The binder covered a mostly helical surface of a putative bacterial pterin-4-alpha-carbinolamine dehydratase, where alanines, leucines and a methionine lay among glutamates, an arginine and a lysine. The binder was an antibody Fv, with its heavy chain (HC) and light chain (LC) each numbered sequentially. All structures and binding outcomes were computed predictions, not measurements.

Target sequence: MKTPLLSSEELTASLATLNGWAVEGKEIVKTFKFAAYLAGIDFVSKLGHAAEAMNHHPDLIVGWRKVTVKLSTHSAGGLTELDLTLAREAEKIASA

Starting design and first lead: VH: EVQLQQSGADLVKPGASVKLSCTASGFTFTNYWIHWVKQRPEQGLEWIGRIFFKNGYTKYDPKFQGKATITTDTSSNTAYLQLSSLTSEDTAVYYCASLYDDDYDAMDYWGQGTSVTVSS VL: DIQMTQSPASLSASVGETVTITCRASGNILTWLAWYQQKQGKSPQLLVYSASNLADGVPSRFSGSGSGTQYSLKINSLQPEDFGSYYCQHNFLFSVTFGGGTKLEIK

The two are predicted to dock like this:
Amino acid sequence: MKTPLLSSEELTASLATLNGWAVEGKEIVKTFKFAAYLAGIDFVSKLGHAAEAMNHHPDLIVGWRKVTVKLSTHSAGGLTELDLTLAREAEKIASA
Amino acid sequence: EVQLQQSGADLVKPGASVKLSCTASGFTFTNYWIHWVKQRPEQGLEWIGRIFFKNGYTKYDPKFQGKATITTDTSSNTAYLQLSSLTSEDTAVYYCASLYDDDYDAMDYWGQGTSVTVSS
Amino acid sequence: DIQMTQSPASLSASVGETVTITCRASGNILTWLAWYQQKQGKSPQLLVYSASNLADGVPSRFSGSGSGTQYSLKINSLQPEDFGSYYCQHNFLFSVTFGGGTKLEIK
Repeated sequence: MKTPLLSSEELTASLATLNGWAVEGKEIVKTFKFAAYLAGIDFVSKLGHAAEAMNHHPDLIVGWRKVTVKLSTHSAGGLTELDLTLAREAEKIASA
Repeated sequence: EVQLQQSGADLVKPGASVKLSCTASGFTFTNYWIHWVKQRPEQGLEWIGRIFFKNGYTKYDPKFQGKATITTDTSSNTAYLQLSSLTSEDTAVYYCASLYDDDYDAMDYWGQGTSVTVSS
Repeated sequence: DIQMTQSPASLSASVGETVTITCRASGNILTWLAWYQQKQGKSPQLLVYSASNLADGVPSRFSGSGSGTQYSLKINSLQPEDFGSYYCQHNFLFSVTFGGGTKLEIK
């Protein structure tokens, strides 16, 4: 079945524990920084595999020792639990 | 030292309601989820639901919709579980727990449990 | 939606033996899995988070492993204090489910 849009209360609660994520329109966005360029590429590769496993995909912008992750659920027209789950996964990958 | 301290045991009659409490010390609930877990005698653990302490957002397991109500009192650093329309199936130990905040995947602080006995 | 099937439901073993308890998820949970120990009459205690990370103060004879849908808790060289019940738990997609539990008894 379709995943419902997050309420503002749920989004606020979830983002409070996900430091550095900002709401930008219908997306949540965070830029991760790395000590080396290839650490950013490794992060993108690992996050890409998680996205495939969930069948839910972020936009990823790779820059010099940084990666910007943008998440939205286009089929729902906004943010859902899928976006938050993949944001949590990105944090777990980055902290490992 | 982080501790979750729960209210004492209750003996209650069928059809009544009970409200259990869970108070944190050494730790501020502000940006954490507080969970409630049920364990019937000689049974496994069942997740009831959770609340985000700061804004009161709740999510429940569907089996507990209408049975359980989770609330907070920010001034006392306390979370509550209210159980309504009690039956013998509600006889259990009830735990509060907090989610491990680094990973969001584990409950690393547990209260001591509150025994609720529903009998006529 | 994701169900957890934990096995075995009970297990008898002797001090010094090595045992393995397993959990199978009905869908991929991306290592969002924890293991808990519960001694009789006590609250559950966290052993492992993120499938393989030991919680603070947990002896190194405990180890967790797995990915995708298959996860295991291994206890090497059982000690008398290891007997009790064990539960797996996931919180994938902000949904929380416990496995059915494994009662580990002295043989």

## Variant 1: HC 57 and 101

HC Tyr57Phe/Asp101Pro replaced a CDR-H2 tyrosine that lay against target Glu9 and Glu10, hydrogen bonding to the latter, and a CDR-H3 aspartate with no stable target contact. Introducing the pair increased predicted affinity, and this variant became the current lead. Phe57 kept the packing without the hydrogen bond, while Pro101 made no lasting contact. The contacts did not explain the gain, and neither swap could be credited alone.

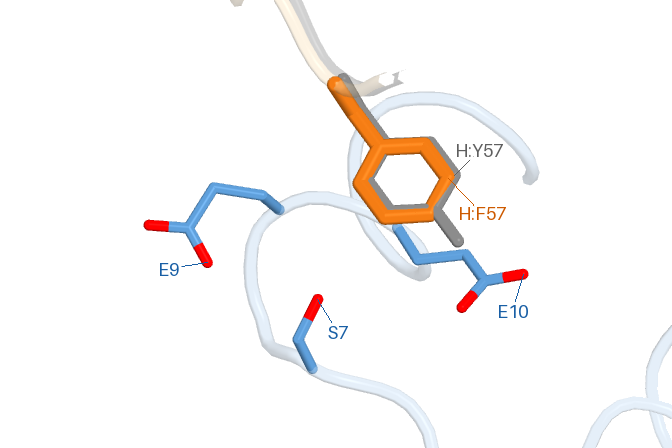
HC Tyr57Phe, with the old side chain gray, the new one orange, and target Ser7, Glu9 and Glu10 blue. These views use one predicted model apiece and draw its polar contacts as dashes; the text follows the consensus of the predictions, so the two can differ.

## Variant 2: LC 32

LC Trp32Tyr changed a CDR-L1 residue that rested on target Arg88 and Lys92 and hydrogen bonded to Glu89. Predicted affinity sank below that of the current lead, and the swap was dropped. Tyr32 bonded to Glu89's side chain and backbone and still touched Lys92, but left Arg88, while LC Leu30 lost Glu89. The extra hydrogen bond apparently did not repay the reduced ring packing.

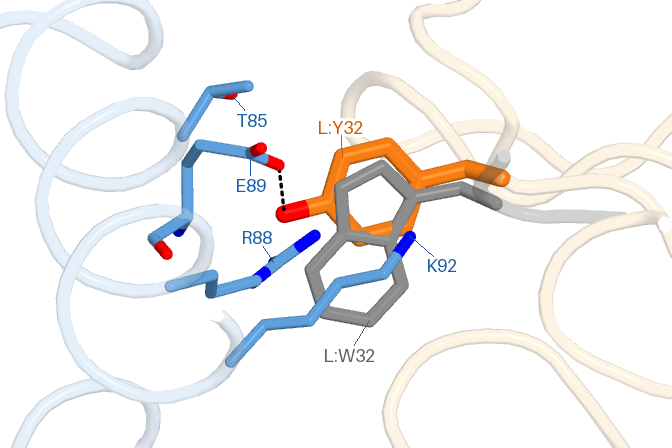
LC Trp32Tyr beside target Thr85, Arg88, Glu89 and Lys92.

## Variant 3: LC 93

LC Leu93Phe enlarged a CDR-L3 side chain that touched target Thr85. With it included, the binder was predicted to track the current lead closely, so leucine stayed. The ring reached target Met54 and Leu82 as well as Thr85, suggesting room for more bulk but little reward for it.

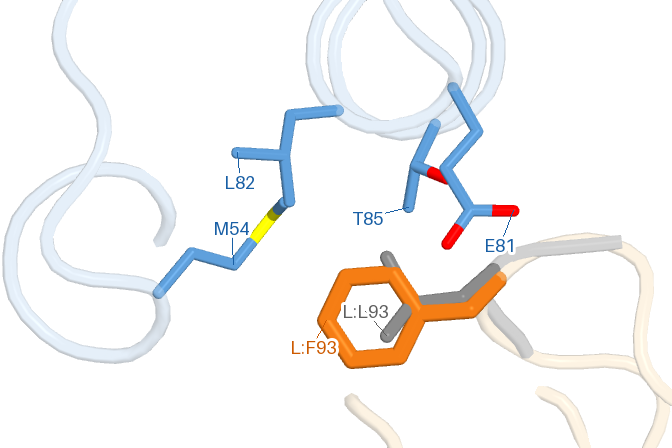
LC Leu93Phe near target Met54, Glu81, Leu82 and Thr85.

## Variant 4: LC 32

LC Trp32Phe replaced the tryptophan that contacted target Arg88 and Lys92 and bonded to Glu89. The swap left the modelled hold tighter and joined the current lead. Phe32 made no hydrogen bond but lay along target Thr85, Arg88, Glu89 and Lys92, although LC Leu30 again lost Glu89. A plain ring probably fitted the carbon-rich stretches of these polar side chains better than tryptophan or tyrosine did.

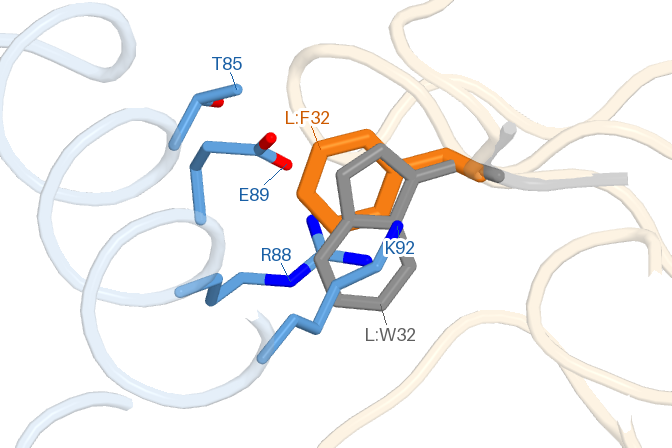
LC Trp32Phe with target Thr85, Arg88, Glu89 and Lys92.

## Variant 5: HC 52

HC Phe52Ile changed the CDR-H2 ring covering target Ala13 and Ala16. It gave a severely compromised predicted affinity and was set aside. Ile52 reached only Ala13, and a new contact between LC Phe94 and target Glu81 did not compensate. Alanines make a low, flat helix face, which a broad ring probably spanned better than a branched chain.

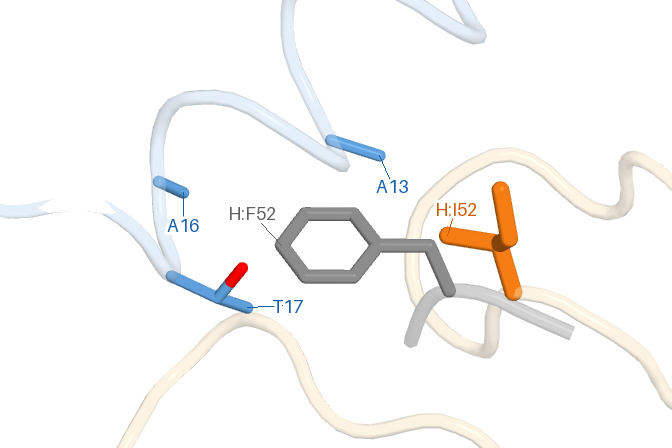
HC Phe52Ile beside target Ala13, Ala16 and Thr17.

## Variant 6: LC 30

LC Leu30Asn replaced a CDR-L1 leucine that nestled against target Ala50 and Met54, its backbone bonding to Lys92. Introducing it sharply decreased predicted affinity, so leucine was retained. The variant could not be placed reliably on the target, leaving its contacts unknown. A polar amide was presumably a poor partner for this hydrophobic patch.

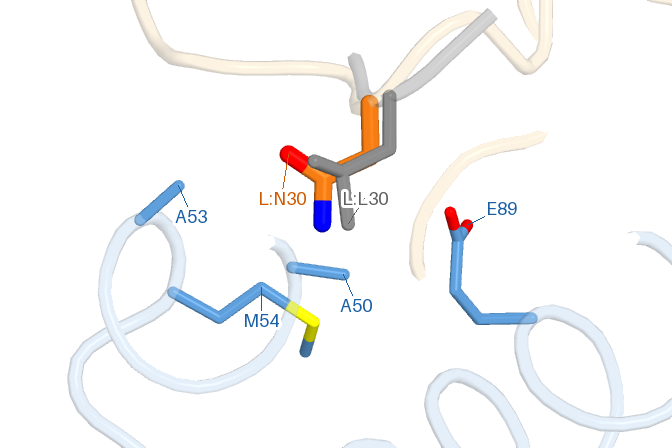
LC Leu30Asn near target Ala50, Ala53, Met54 and Glu89.

## Variant 7: LC 91

LC Asn91Ser altered a CDR-L3 residue whose backbone hydrogen bonded to target Arg88. Computed affinity stayed about level with the current lead, which kept asparagine. Ser91 only grazed Arg88, suggesting that neither the asparagine side chain nor that bond was decisive.

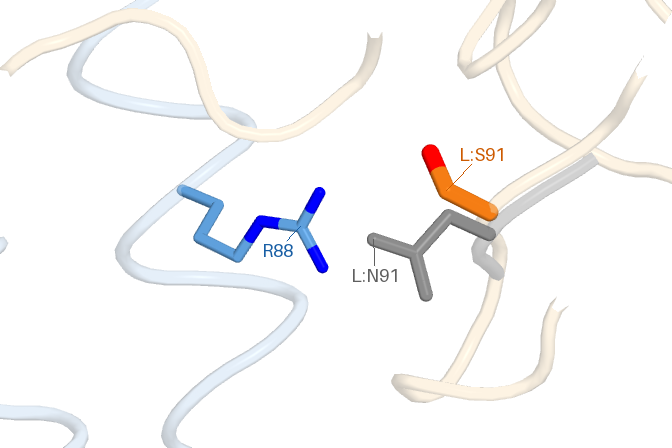
LC Asn91Ser next to target Arg88.

## Variant 8: HC 33

HC Trp33Tyr exchanged the CDR-H1 indole resting on target Ala13. With this swap, the binder was predicted to underperform the current lead by a wide margin, and tryptophan stayed. No dependable binding geometry emerged. Tyrosine's smaller ring and polar hydroxyl may have covered the alanine-bearing face too poorly.

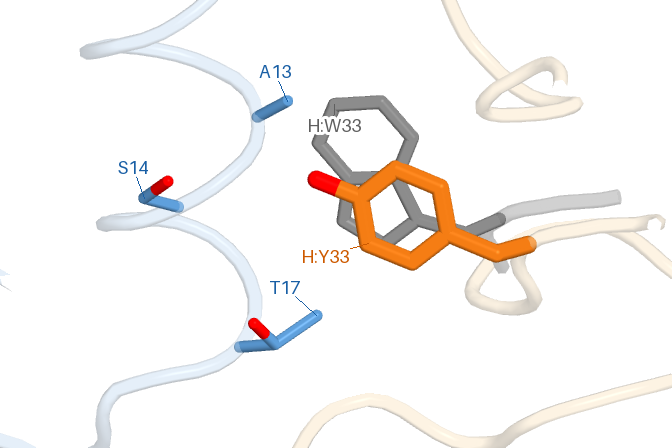
HC Trp33Tyr beside target Ala13, Ser14 and Thr17.

## Variant 9: HC 57 and LC 31

HC Phe57Asn/LC Thr31Asp replaced the ring against target Glu9 and Glu10, and a CDR-L1 threonine bonded to target Lys92 through both backbone and side chain. The pair left the predicted hold far looser and was discarded. The model settled on no trustworthy pose. Lost ring packing, disturbed bonds to Lys92, or both could have been responsible.

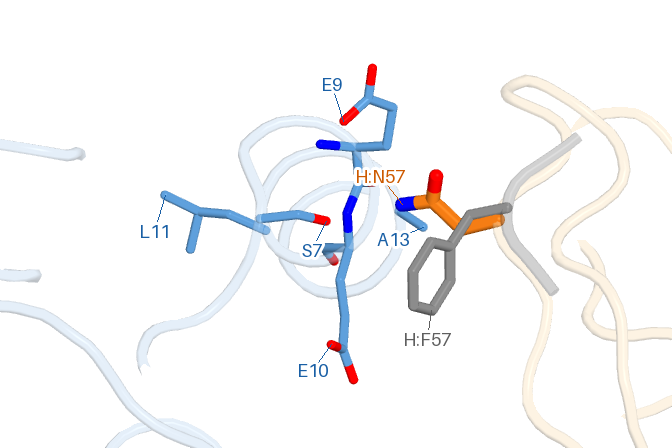
HC Phe57Asn, laid onto the earlier design's pose, near target Ser7, Glu9, Glu10, Leu11 and Ala13.

## Variant 10: LC 92

LC Phe92Leu shortened a CDR-L3 side chain bridging target Met54 and Thr85. The resulting affinity was predicted to be compromised, so phenylalanine remained. Leu92 touched only Thr85, and LC Phe32 lost its own Thr85 contact. The ring probably supplied the reach to Met54 and helped position Phe32.

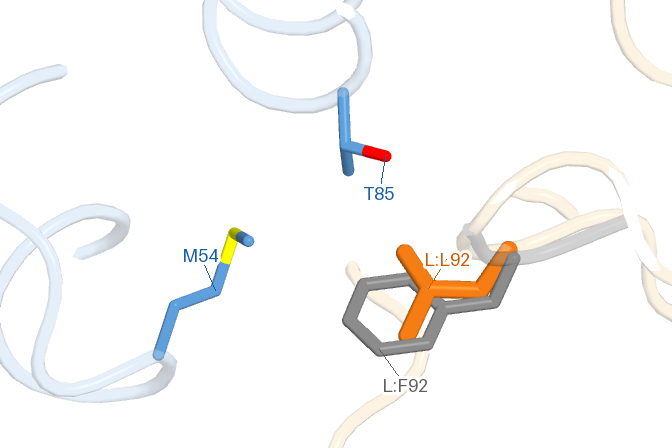
LC Phe92Leu with target Met54 and Thr85.

## Variant 11: LC 93

LC Leu93Asn replaced a leucine that, in the current lead, lay against target Leu82 and Thr85 and bonded to Thr85 through its backbone. Introducing it greatly decreased computed affinity, and it was not kept. Asn93 merely brushed target Glu81 and Thr85, and LC Phe32 lost target Glu89. Since phenylalanine had been tolerated, this position seemed to need hydrophobicity more than an exact shape.

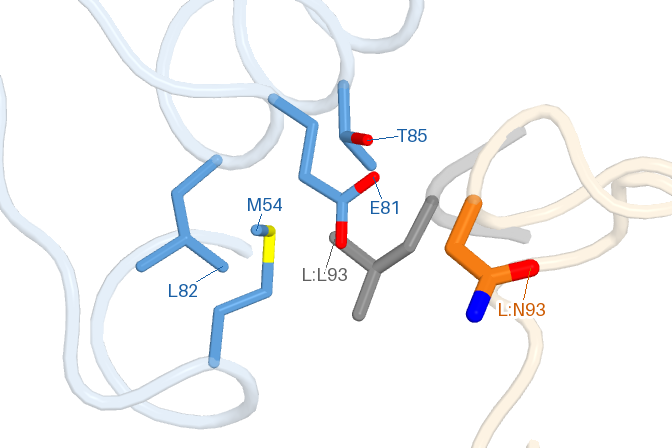
LC Leu93Asn near target Met54, Glu81, Leu82 and Thr85.

## Variant 12: LC 32

LC Phe32Val exchanged the ring lying along target Thr85, Arg88, Glu89 and Lys92. Predicted affinity fell far below that of the current lead, which kept phenylalanine. Val32 scarcely reached Lys92, and LC Asn91 lost its backbone bond to Arg88. Valine was probably too short to cover this stretch of helix.

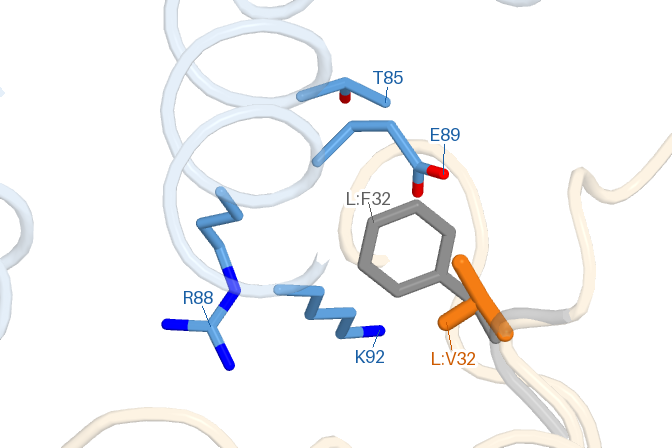
LC Phe32Val beside target Thr85, Arg88, Glu89 and Lys92.

## Variant 13: LC 94

LC Phe94Gly removed a CDR-L3 ring that leaned on target Leu84 and Arg88. With it included, the binder was predicted to outbind the current lead, and took its place. Gly94 gave up that packing and formed a backbone hydrogen bond to target Glu81. Glycine's small size and flexibility may have let the loop settle closer to the helix.

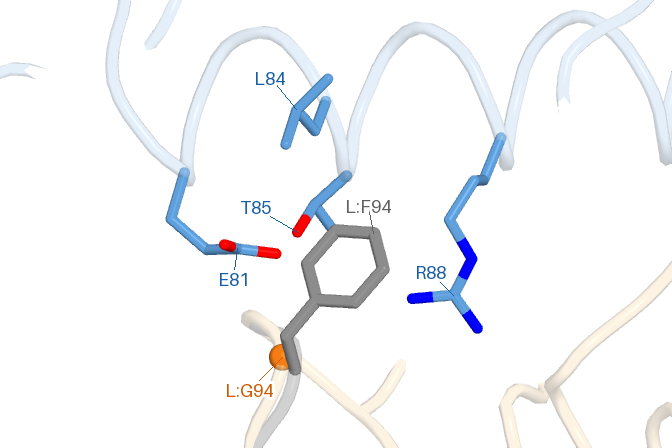
LC Phe94Gly with target Glu81, Leu84, Thr85 and Arg88.

## Variant 14: HC 103 and LC 91

HC Asp103Ile/LC Asn91Asp changed a CDR-H3 aspartate with no persistent target contact and the asparagine whose backbone bonded to target Arg88. Together they left the modelled hold much looser, and neither was kept. Ile103 also lacked stable contacts, while Asp91 formed a salt bridge and a backbone bond with target Lys92 in a shifted pose. HC Trp33 lost target Ala13, HC Phe52 traded Ala13 and Ala16 for Thr17, and HC Asn55 gained packing and a hydrogen bond with Ala13. Pulling both rings off the alanines probably outweighed the new contacts, though neither swap was tested alone.

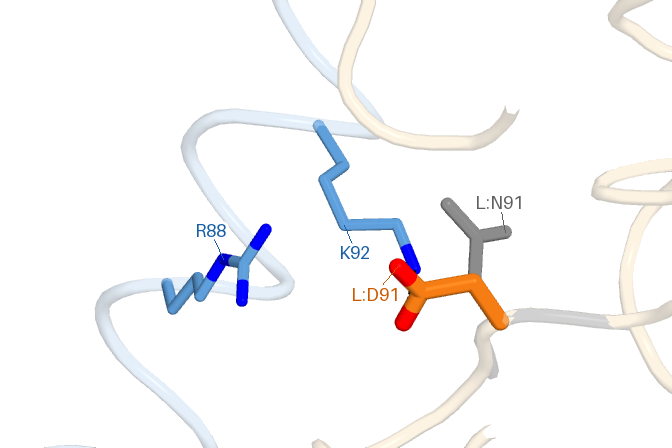
LC Asn91Asp near target Arg88 and Lys92, with the old binder laid onto the new pose.

## Variant 15: HC 57

HC Phe57His changed the ring resting against target Glu9 and Glu10. It gave a reduced predicted affinity, and phenylalanine stayed. His57 touched the same two glutamates, so the contacts did not explain the drop. Its smaller, more polar ring may have suited their methylene groups less well.

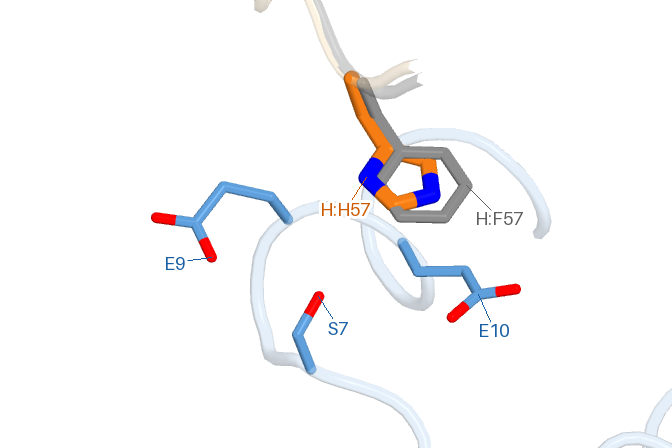
HC Phe57His beside target Ser7, Glu9 and Glu10.

## The resulting design

Variant 13 was the best overall, carrying HC Tyr57Phe/Asp101Pro and LC Trp32Phe/Phe94Gly. It was predicted to bind far better than the starting design. Its confidently modelled interface also included a salt bridge from HC Asp105 to target Arg88.

Final sequence: VH: EVQLQQSGADLVKPGASVKLSCTASGFTFTNYWIHWVKQRPEQGLEWIGRIFFKNGFTKYDPKFQGKATITTDTSSNTAYLQLSSLTSEDTAVYYCASLYPDDYDAMDYWGQGTSVTVSS VL: DIQMTQSPASLSASVGETVTITCRASGNILTFLAWYQQKQGKSPQLLVYSASNLADGVPSRFSGSGSGTQYSLKINSLQPEDFGSYYCQHNFLGSVTFGGGTKLEIK

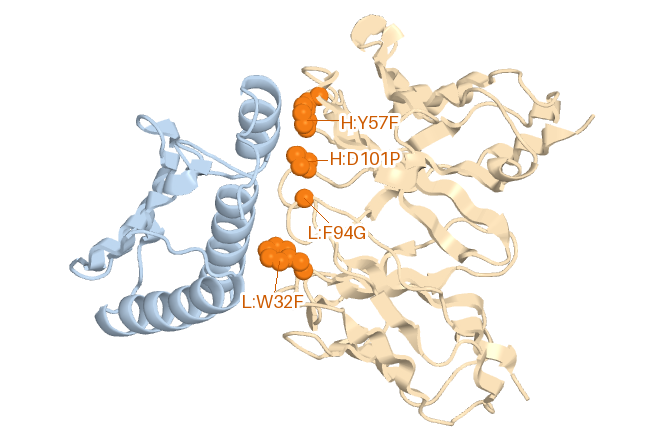
The whole final complex, with the target pale blue, the binder pale orange, and side chains that differ from the start as orange spheres.

## What the predictions favored

Despite the target's many charges, the predictions favored well-fitted nonpolar side chains. On the HC, these were Trp33 and Phe52 over the target's Ala13 and Ala16 patch, and Phe57 against target Glu9 and Glu10. On the LC, they were Leu30 and Phe92 around target Met54, leucine or phenylalanine at position 93 near target Leu82 and Thr85, and Phe32 along the target helix from Thr85 to Lys92. LC 94 fared better as glycine, offering its backbone to target Glu81.

Polar links from HC Asn55, HC Lys59 and LC Thr31 to target Glu9, Glu81 and Lys92, respectively, remained in the final design, though their separate worth was untested. The predictions argued against smaller replacements for HC Trp33, Phe52 and Phe57 or LC Phe32 and Phe92, against asparagine at LC 30 or 93, and against gaining a salt bridge at the cost of moving the HC rings off the target's alanines.